The target is chorismate lyase from a Gammaproteobacteria bacterium.

Target sequence: MKFNKLTSWMAETKSLEVQNKEILSWLNEPGSITSRIKSFSNFRLKLLRDGPGEVDTAEDDLIITNYEENNIREVVLYSDEEPLIYAKSIIPLETIRLGLGILGNLKENPLGDILFSNPEIKKKYMLFAKFESNKKIFYGRKGIYTVKGYPFSVCEIFLINDS

Starting minibinder sequence: MSESELQELFRKRAKALVPIALSIAKSKGMSPDEVLKDFLGLDPEDEEAYSGRNRKFYRILKEVLDKAEQ

In silico complex, binder last:
Amino acid sequence: MKFNKLTSWMAETKSLEVQNKEILSWLNEPGSITSRIKSFSNFRLKLLRDGPGEVDTAEDDLIITNYEENNIREVVLYSDEEPLIYAKSIIPLETIRLGLGILGNLKENPLGDILFSNPEIKKKYMLFAKFESNKKIFYGRKGIYTVKGYPFSVCEIFLINDS
Amino acid sequence: MSESELQELFRKRAKALVPIALSIAKSKGMSPDEVLKDFLGLDPEDEEAYSGRNRKFYRILKEVLDKAEQ
């Protein structure tokens, strides 16, 4: 999936002036996205990619240090038969090696389950942006996390068209 | 990569990062400088530990930040 970011990353949803209350509710979800989906539907994960890759500096520049080697993980989270979230994680190999090894061996397990179950993972920032794909408007968020001081990011784009 | 090309890359990245740092600073009651140092993983109390590229990038970030706050 390919998305063009239309705004800078912003620290608060009100800066994006989102009118759709359903979209706002997802953007401001304080807990696990996976658990939320499971609360009202059948959850399924489709793994698109999980392996070494290059970081798009225009989209994913928020991992702060000179990490040249990264694992790129892309998934789609489904509610029943409907794709609901596209998620892209950037996980430096140093973070896997020195921070938390399971981040390099998730397979088809949702990363969200690890984020909320491991007390060594700290959420540093949650940022928000507006996106376009195929003339449709979407909103997303990027969580910047650390584990033992080693960073990684999780970008989640909610596939709820607002155009 | 030439020094000129590296500096242009750093300026392009700084123009992308400074608005984000300002947004975080406003939201969390931090100084923009604290946010920028946190982005770079720099110890605010030990500038001698900065790498040469991180020091150069930080100077460009500060320059872009100062212009944005005018």

All structures and binding effects here are computed rather than measured, and may be mistaken.

What happens when the binder's Lys28, in helix 1, changes to Tyr?

Result: The substitution is expected to help greatly and enters the parent sequence. Lysine had no stable contact, whereas tyrosine lies against target Tyr125 and hydrogen-bonds to the Met126 backbone. A ring with a polar tip likely suits this strand by doing both jobs.

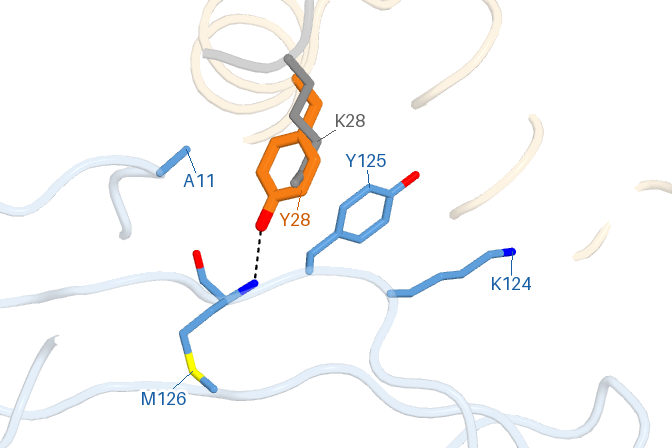
Lys28 to Tyr near target Tyr125 and Met126, with the old side chain gray, the new one orange and target residues blue. These views use one predicted model apiece and draw its polar contacts as dashes; only those that persist from model to model count as bonds in the text.

How does Leu40 to Ile, in helix 2, fare?

Result: The predicted effect is negative, so leucine stays. Its backbone hydrogen bond to target Asn66 disappears, and isoleucine only grazes Tyr67. Branching close to the backbone may disturb the local geometry.

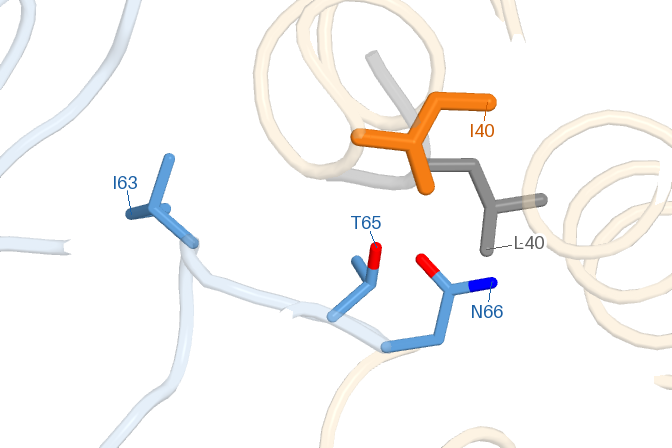
Leu40 to Ile beside target Ile63, Thr65 and Asn66.

What about Ala16 to Met with Ser23 to Trp, both in helix 1?

Result: The pair is predicted to destabilize the complex severely and is dropped. Ala16 skimmed target Ala58, and Ser23 hydrogen-bonded to the Ala11 backbone. The variant cannot be placed reliably; either larger side chain might crowd the interface.

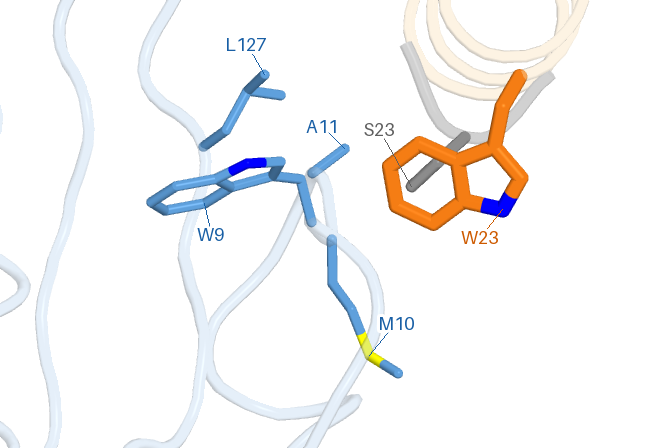
Ser23 to Trp near target Trp9, Ala11 and Leu127.

What does Ile24 to Ser do in helix 1?

Result: This is a much poorer predicted binder, and isoleucine remains. It rested on target Tyr125 and Leu127, while the serine variant has no dependable binding mode. A hydroxyl may be unwelcome on this hydrophobic patch.

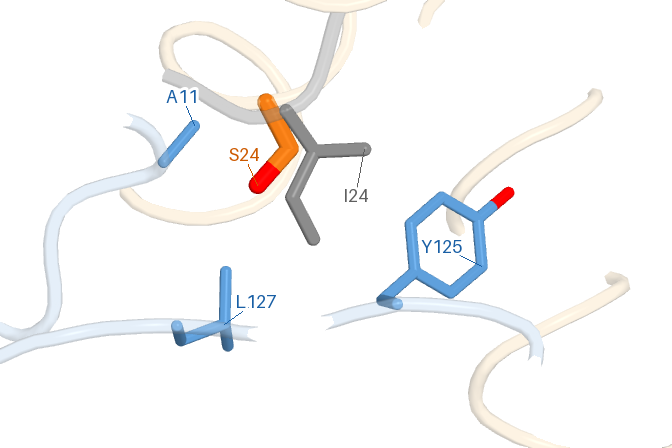
Ile24 to Ser facing target Ala11, Tyr125 and Leu127.

Suppose Tyr28 goes to Gln and Arg53, in helix 3, to Gly?

Result: The combination is expected to hurt and is set aside. The binder shifts, and glutamine merely brushes target Lys124 and Tyr125, without tyrosine's backbone hydrogen bond. Glycine gives up arginine's salt bridge to target Glu68. Either loss could matter.

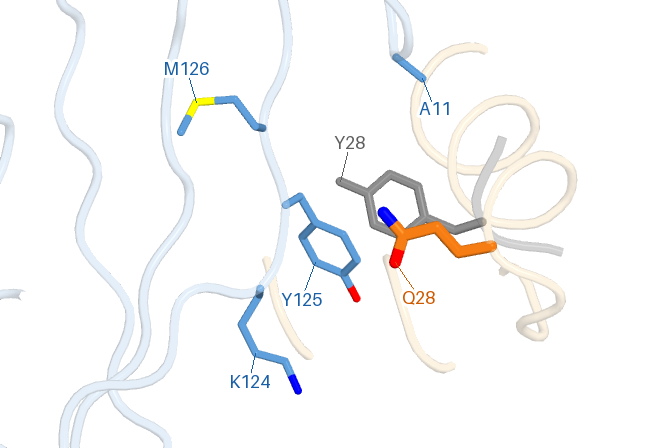
Tyr28 to Gln beside target Lys124, Tyr125 and Met126.

What follows from Phe39 to Ile in helix 2?

Result: The predicted effect is strongly negative, so phenylalanine is kept. Its ring sat against target Ile63, and with isoleucine the binder's position becomes uncertain. Hydrophobicity alone seems insufficient, perhaps because a broad, flat side chain fits better.

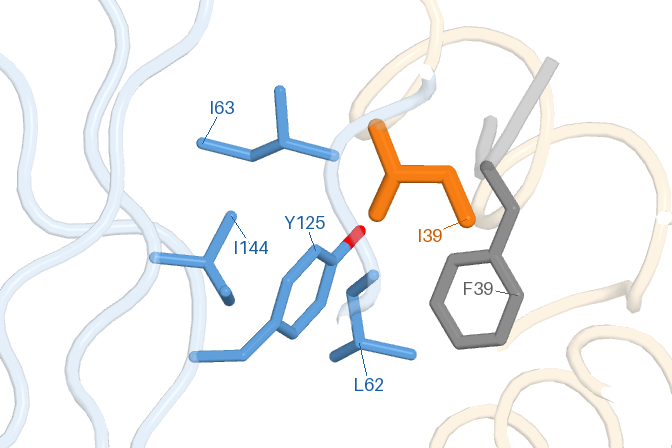
Phe39 to Ile among target Ile63, Tyr125 and Ile144.

How do Ser27 to Ala, Tyr28 to Ser, Asp38 to Glu and Phe39 to Leu perform together?

Result: They are expected to hurt badly, and none is retained. In the parent sequence, Ser27 hydrogen-bonds to target Glu12, and Asp38 in helix 2 forms a salt bridge with Lys124 and a hydrogen bond with Tyr125. With both altered and two aromatic rings removed, no trustworthy arrangement emerges, and the blame cannot be divided.

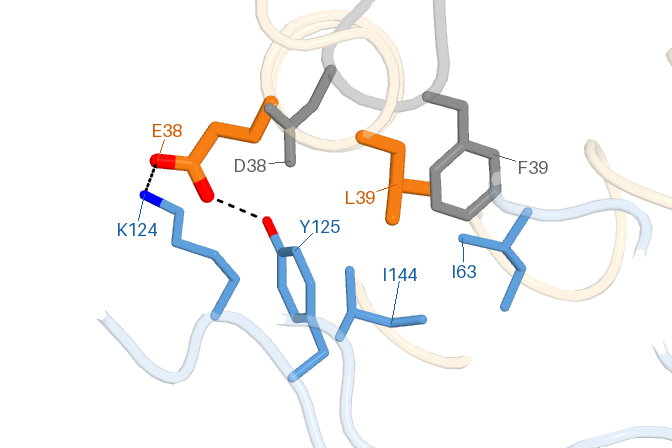
Asp38 to Glu and Phe39 to Leu near target Ile63, Lys124 and Tyr125.

What about Leu17 to Gln, Ile24 to Thr, Ser27 to Ala and Asp38 to Leu?

Result: The variant is a far poorer predicted binder and is discarded. The binder moves, and Gln17 in helix 1 barely reaches target Ile63, where leucine had packed on Leu62. Thr24 preserves isoleucine's contacts, but Ala27 cannot hydrogen-bond to target Glu12. Leu38 still touches target Lys124 and Tyr125 but cannot make aspartate's polar bonds. These losses plausibly add up.

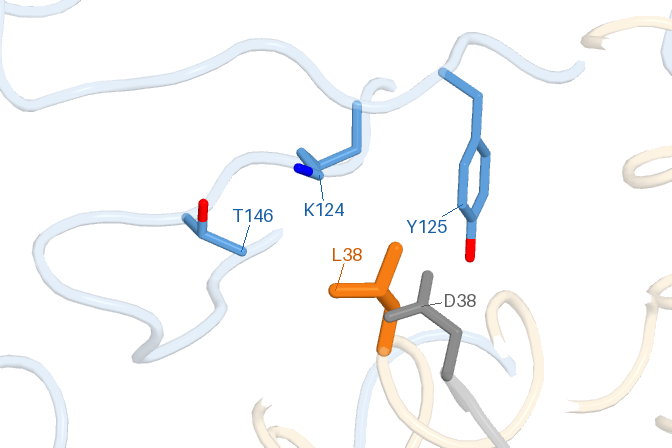
Asp38 to Leu beside target Lys124 and Tyr125.

How does Ile24 to Tyr compare with the parent sequence?

Result: It is predicted to destabilize the complex greatly, so isoleucine stays. No reliable placement replaces the packing against target Tyr125 and Leu127. The ring may be too bulky or its tip too polar.

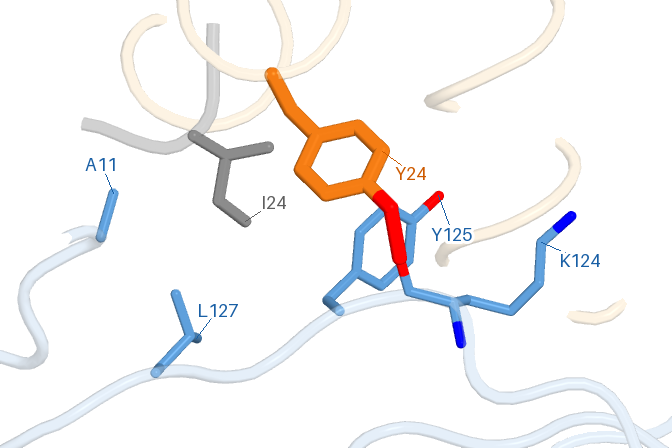
Ile24 to Tyr near target Ala11, Tyr125 and Leu127.

What comes of Arg13 to Pro with Ala16 to Asn, in helix 1?

Result: The predicted effect is negative, and neither is adopted. Proline loses arginine's salt bridge to target Asp61 and may also distort the helix. Asparagine, like alanine, hardly touches target Ala58, offering no evident compensation.

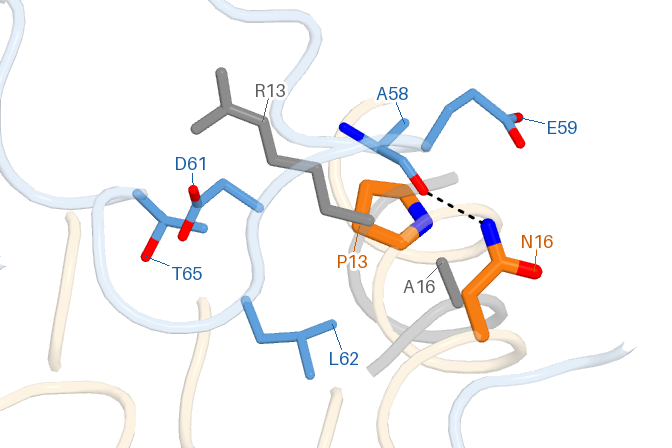
Arg13 to Pro and Ala16 to Asn near target Ala58 and Asp61.

What happens with Val35 to Trp in helix 2?

Result: This is expected to hurt considerably, and valine remains. Valine only grazed target Tyr125, yet tryptophan leaves the complex poorly defined. A light contact need not mean there is room to fill.

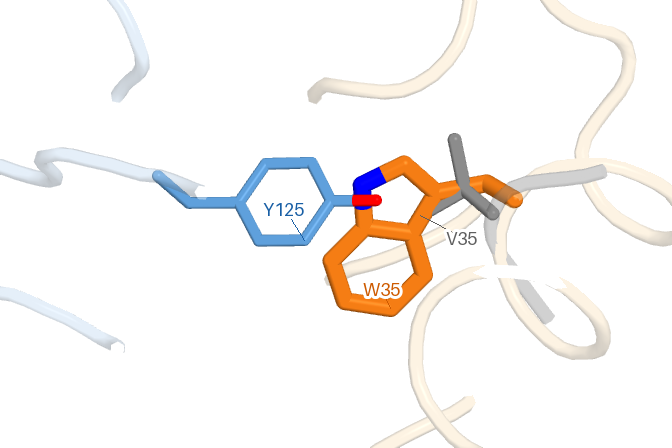
Val35 to Trp beside target Tyr125.

And Gly41 to Phe, in the loop after helix 2?

Result: The variant is a much poorer predicted binder and is dropped. Glycine scarcely met target Asn66; phenylalanine hydrogen-bonds to it through the backbone and packs against Ile144, Thr146 and Pro151. However, the binder's Asp38 loses its bonds to target Lys124 and Tyr125. That loss, or strain from replacing a flexible glycine, may outweigh the gains.

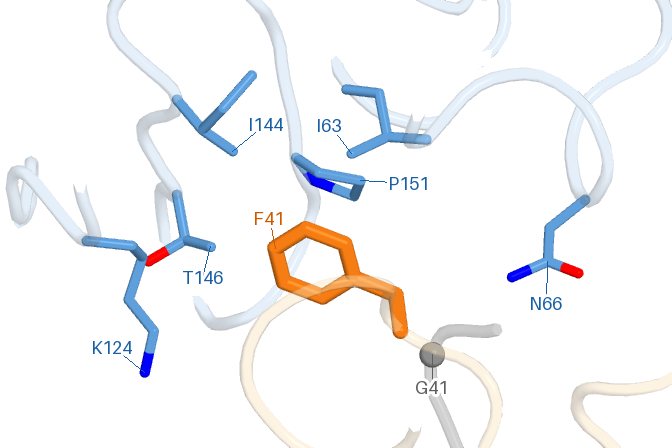
Gly41 to Phe near target Asn66, Ile144, Thr146 and Pro151.

How do Ala16 to Leu, Ser23 to Arg, Ile24 to Val and Phe39 to Tyr fare together?

Result: Their predicted effect is sharply negative, leaving the parent sequence unchanged. The altered positions faced target Ala58, Ala11, Tyr125, Leu127 and Ile63, and the variant has no credible docked structure. Enlarging residues 16 and 23 is again a possible cause, though untested on its own.

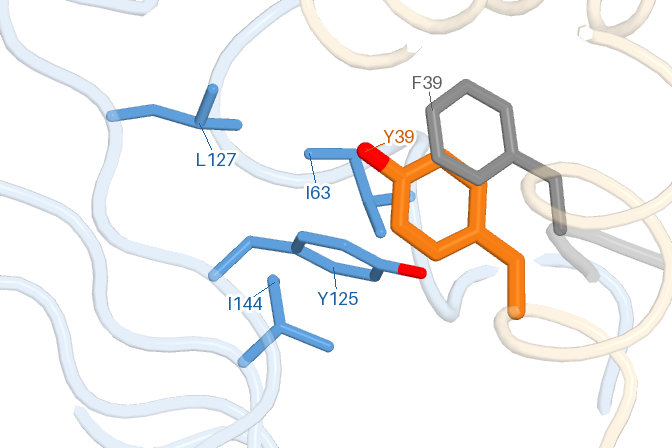
Phe39 to Tyr among target Ile63, Tyr125, Leu127 and Ile144.

What about Ile24 to Ala, Ser27 to His, Leu40 to Ile and Asn54 to Lys?

Result: The set is predicted to stabilize the complex, and all four join the parent sequence. His27 keeps serine's contacts with target Glu12 and adds packing on Ala11. In helix 3, where asparagine barely met target Asn66, Lys54 lies against Tyr67 and forms a salt bridge with Glu94.

Ala24 and Ile40 make only light contact. The binder shifts, bringing its Met30 and Val35 onto target Tyr125 and its Phe39 onto Ile144, while Ser23 loses its hydrogen bond and Arg53 its salt bridge. No single substitution can be credited, but Ile40, unfavorable alone, is accommodated in this company.

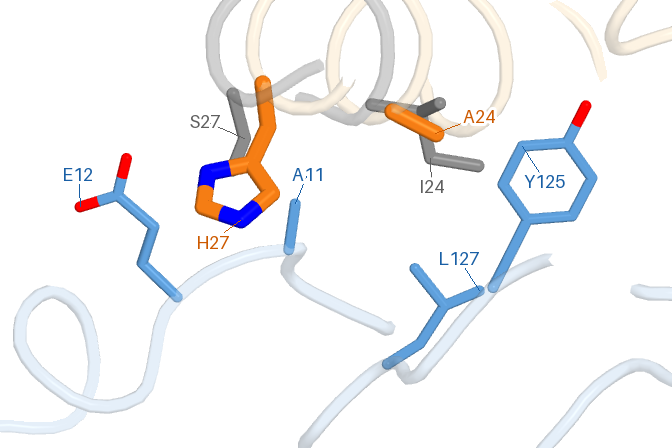
Ser27 to His and Ile24 to Ala near target Ala11, Glu12, Tyr125 and Leu127.

What does Phe39 to Trp do?

Result: The predicted effect is roughly neutral, so phenylalanine stays. Tryptophan retains the packing on target Tyr125 and Ile144 and also reaches Ile63 and Leu127. The site appears to accept a larger ring without rewarding it.

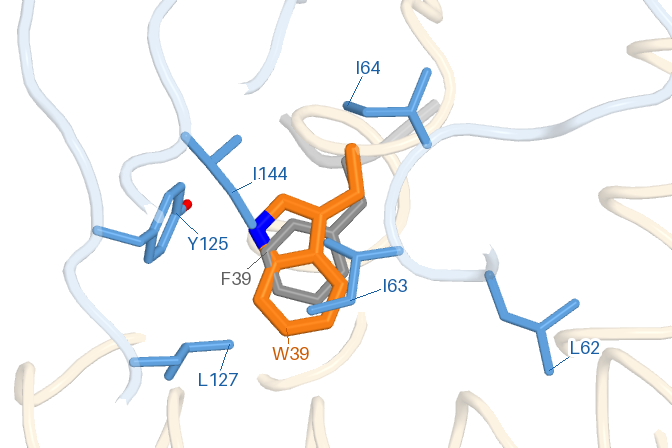
Phe39 to Trp among target Ile63, Tyr125, Leu127 and Ile144.

Suppose Arg13 goes to Lys and Met30, in the loop after helix 1, to Val?

Result: This is a better predicted binder and becomes the parent sequence. Arginine, by now touching target Thr57 and hydrogen-bonding to Asn66, gives way to a lysine resting on Leu62. Valine has less contact with target Tyr125 than methionine had. These contacts do not explain the gain.

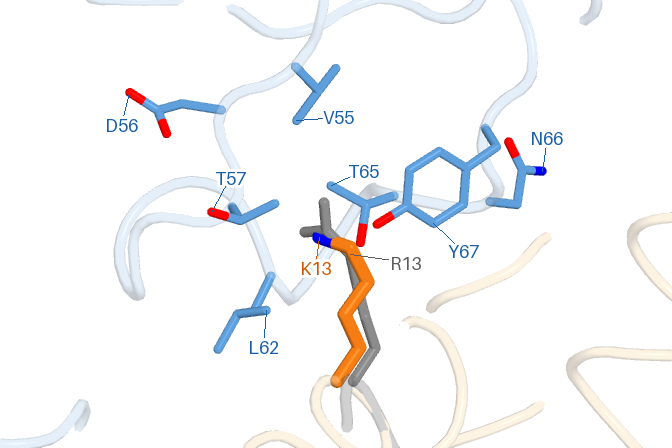
Arg13 to Lys near target Thr57, Leu62 and Asn66.

How do Leu17 to Arg and Ile20 to Val, in helix 1, compare?

Result: Predicted binding is about the same, and neither is carried forward. Both positions trade packing on target Ile63 for Leu62. Arginine adds a hydrogen bond to the target's Asp61 backbone, and valine keeps the contact with Trp9. Gains and losses may cancel.

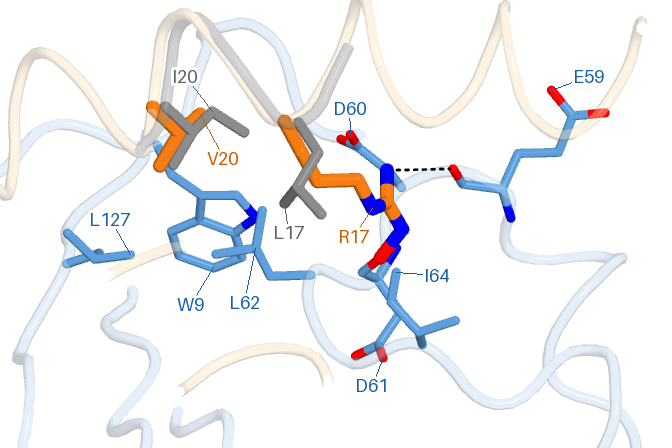
Leu17 to Arg and Ile20 to Val near target Trp9, Asp61 and Leu62.

What happens with Ile40 to Tyr?

Result: It is expected to hurt, so isoleucine is kept. Isoleucine just brushed target Pro151, while tyrosine packs against Ile64. The added contact does not account for the decline.

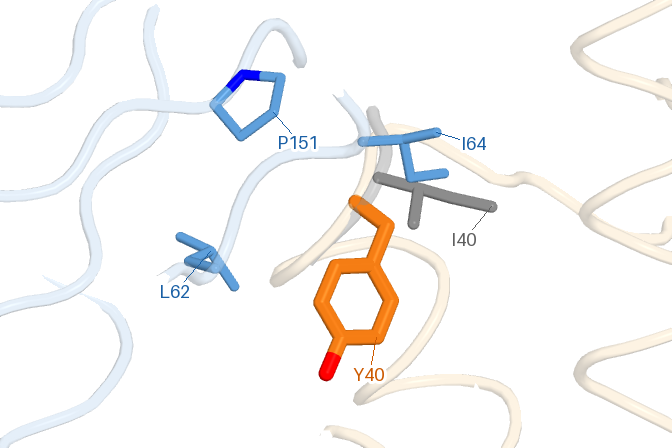
Ile40 to Tyr near target Leu62, Ile64 and Pro151.

The best design overall, a far better predicted binder than the start, combines Lys13, Ala24, His27, Tyr28, Val30, Ile40 and Lys54: MSESELQELFRKKAKALVPIALSAAKHYGVSPDEVLKDFIGLDPEDEEAYSGRKRKFYRILKEVLDKAEQ

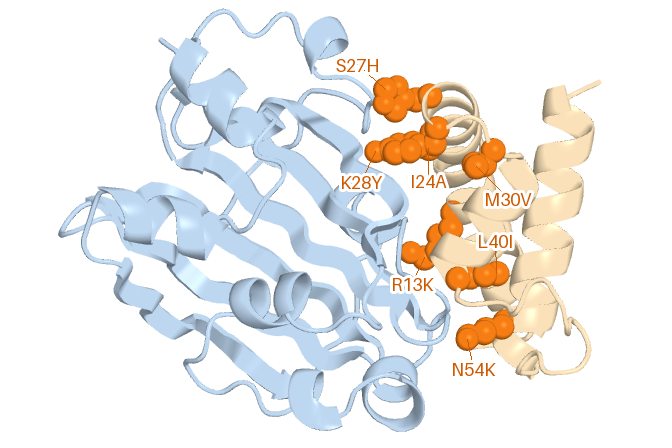
The final complex, with the target pale blue, the binder pale orange and side chains that differ from the start as orange spheres.

The predictions favor a binder that surrounds target Tyr125. Tyrosine at binder position 28, the only gain traced to a single substitution, packs there and bonds to the Met126 backbone. Beside it belong a compact Val35, an acidic Asp38 pairing with target Lys124, and Phe or Trp at 39 reaching Ile63 and Ile144.

The favored design also sets hydrophobic Leu17 and Ile20 against the target's Ile63 and Trp9 patch, though Arg17 with Val20 is tolerated, and rests Lys13 on Leu62. Its Phe10 and Arg53 pack on target Tyr67, His27 hydrogen-bonds to Glu12, and Lys54 pairs with Glu94.

The predictions argue against Ser or Tyr at 24, Trp at 35, Ile at 39, Tyr at 40 and Phe at 41, and less directly against enlarging 16 and 23 together. Above all, they discourage new packing that comes at the expense of the polar bonds to the target's Lys124–Met126 strand.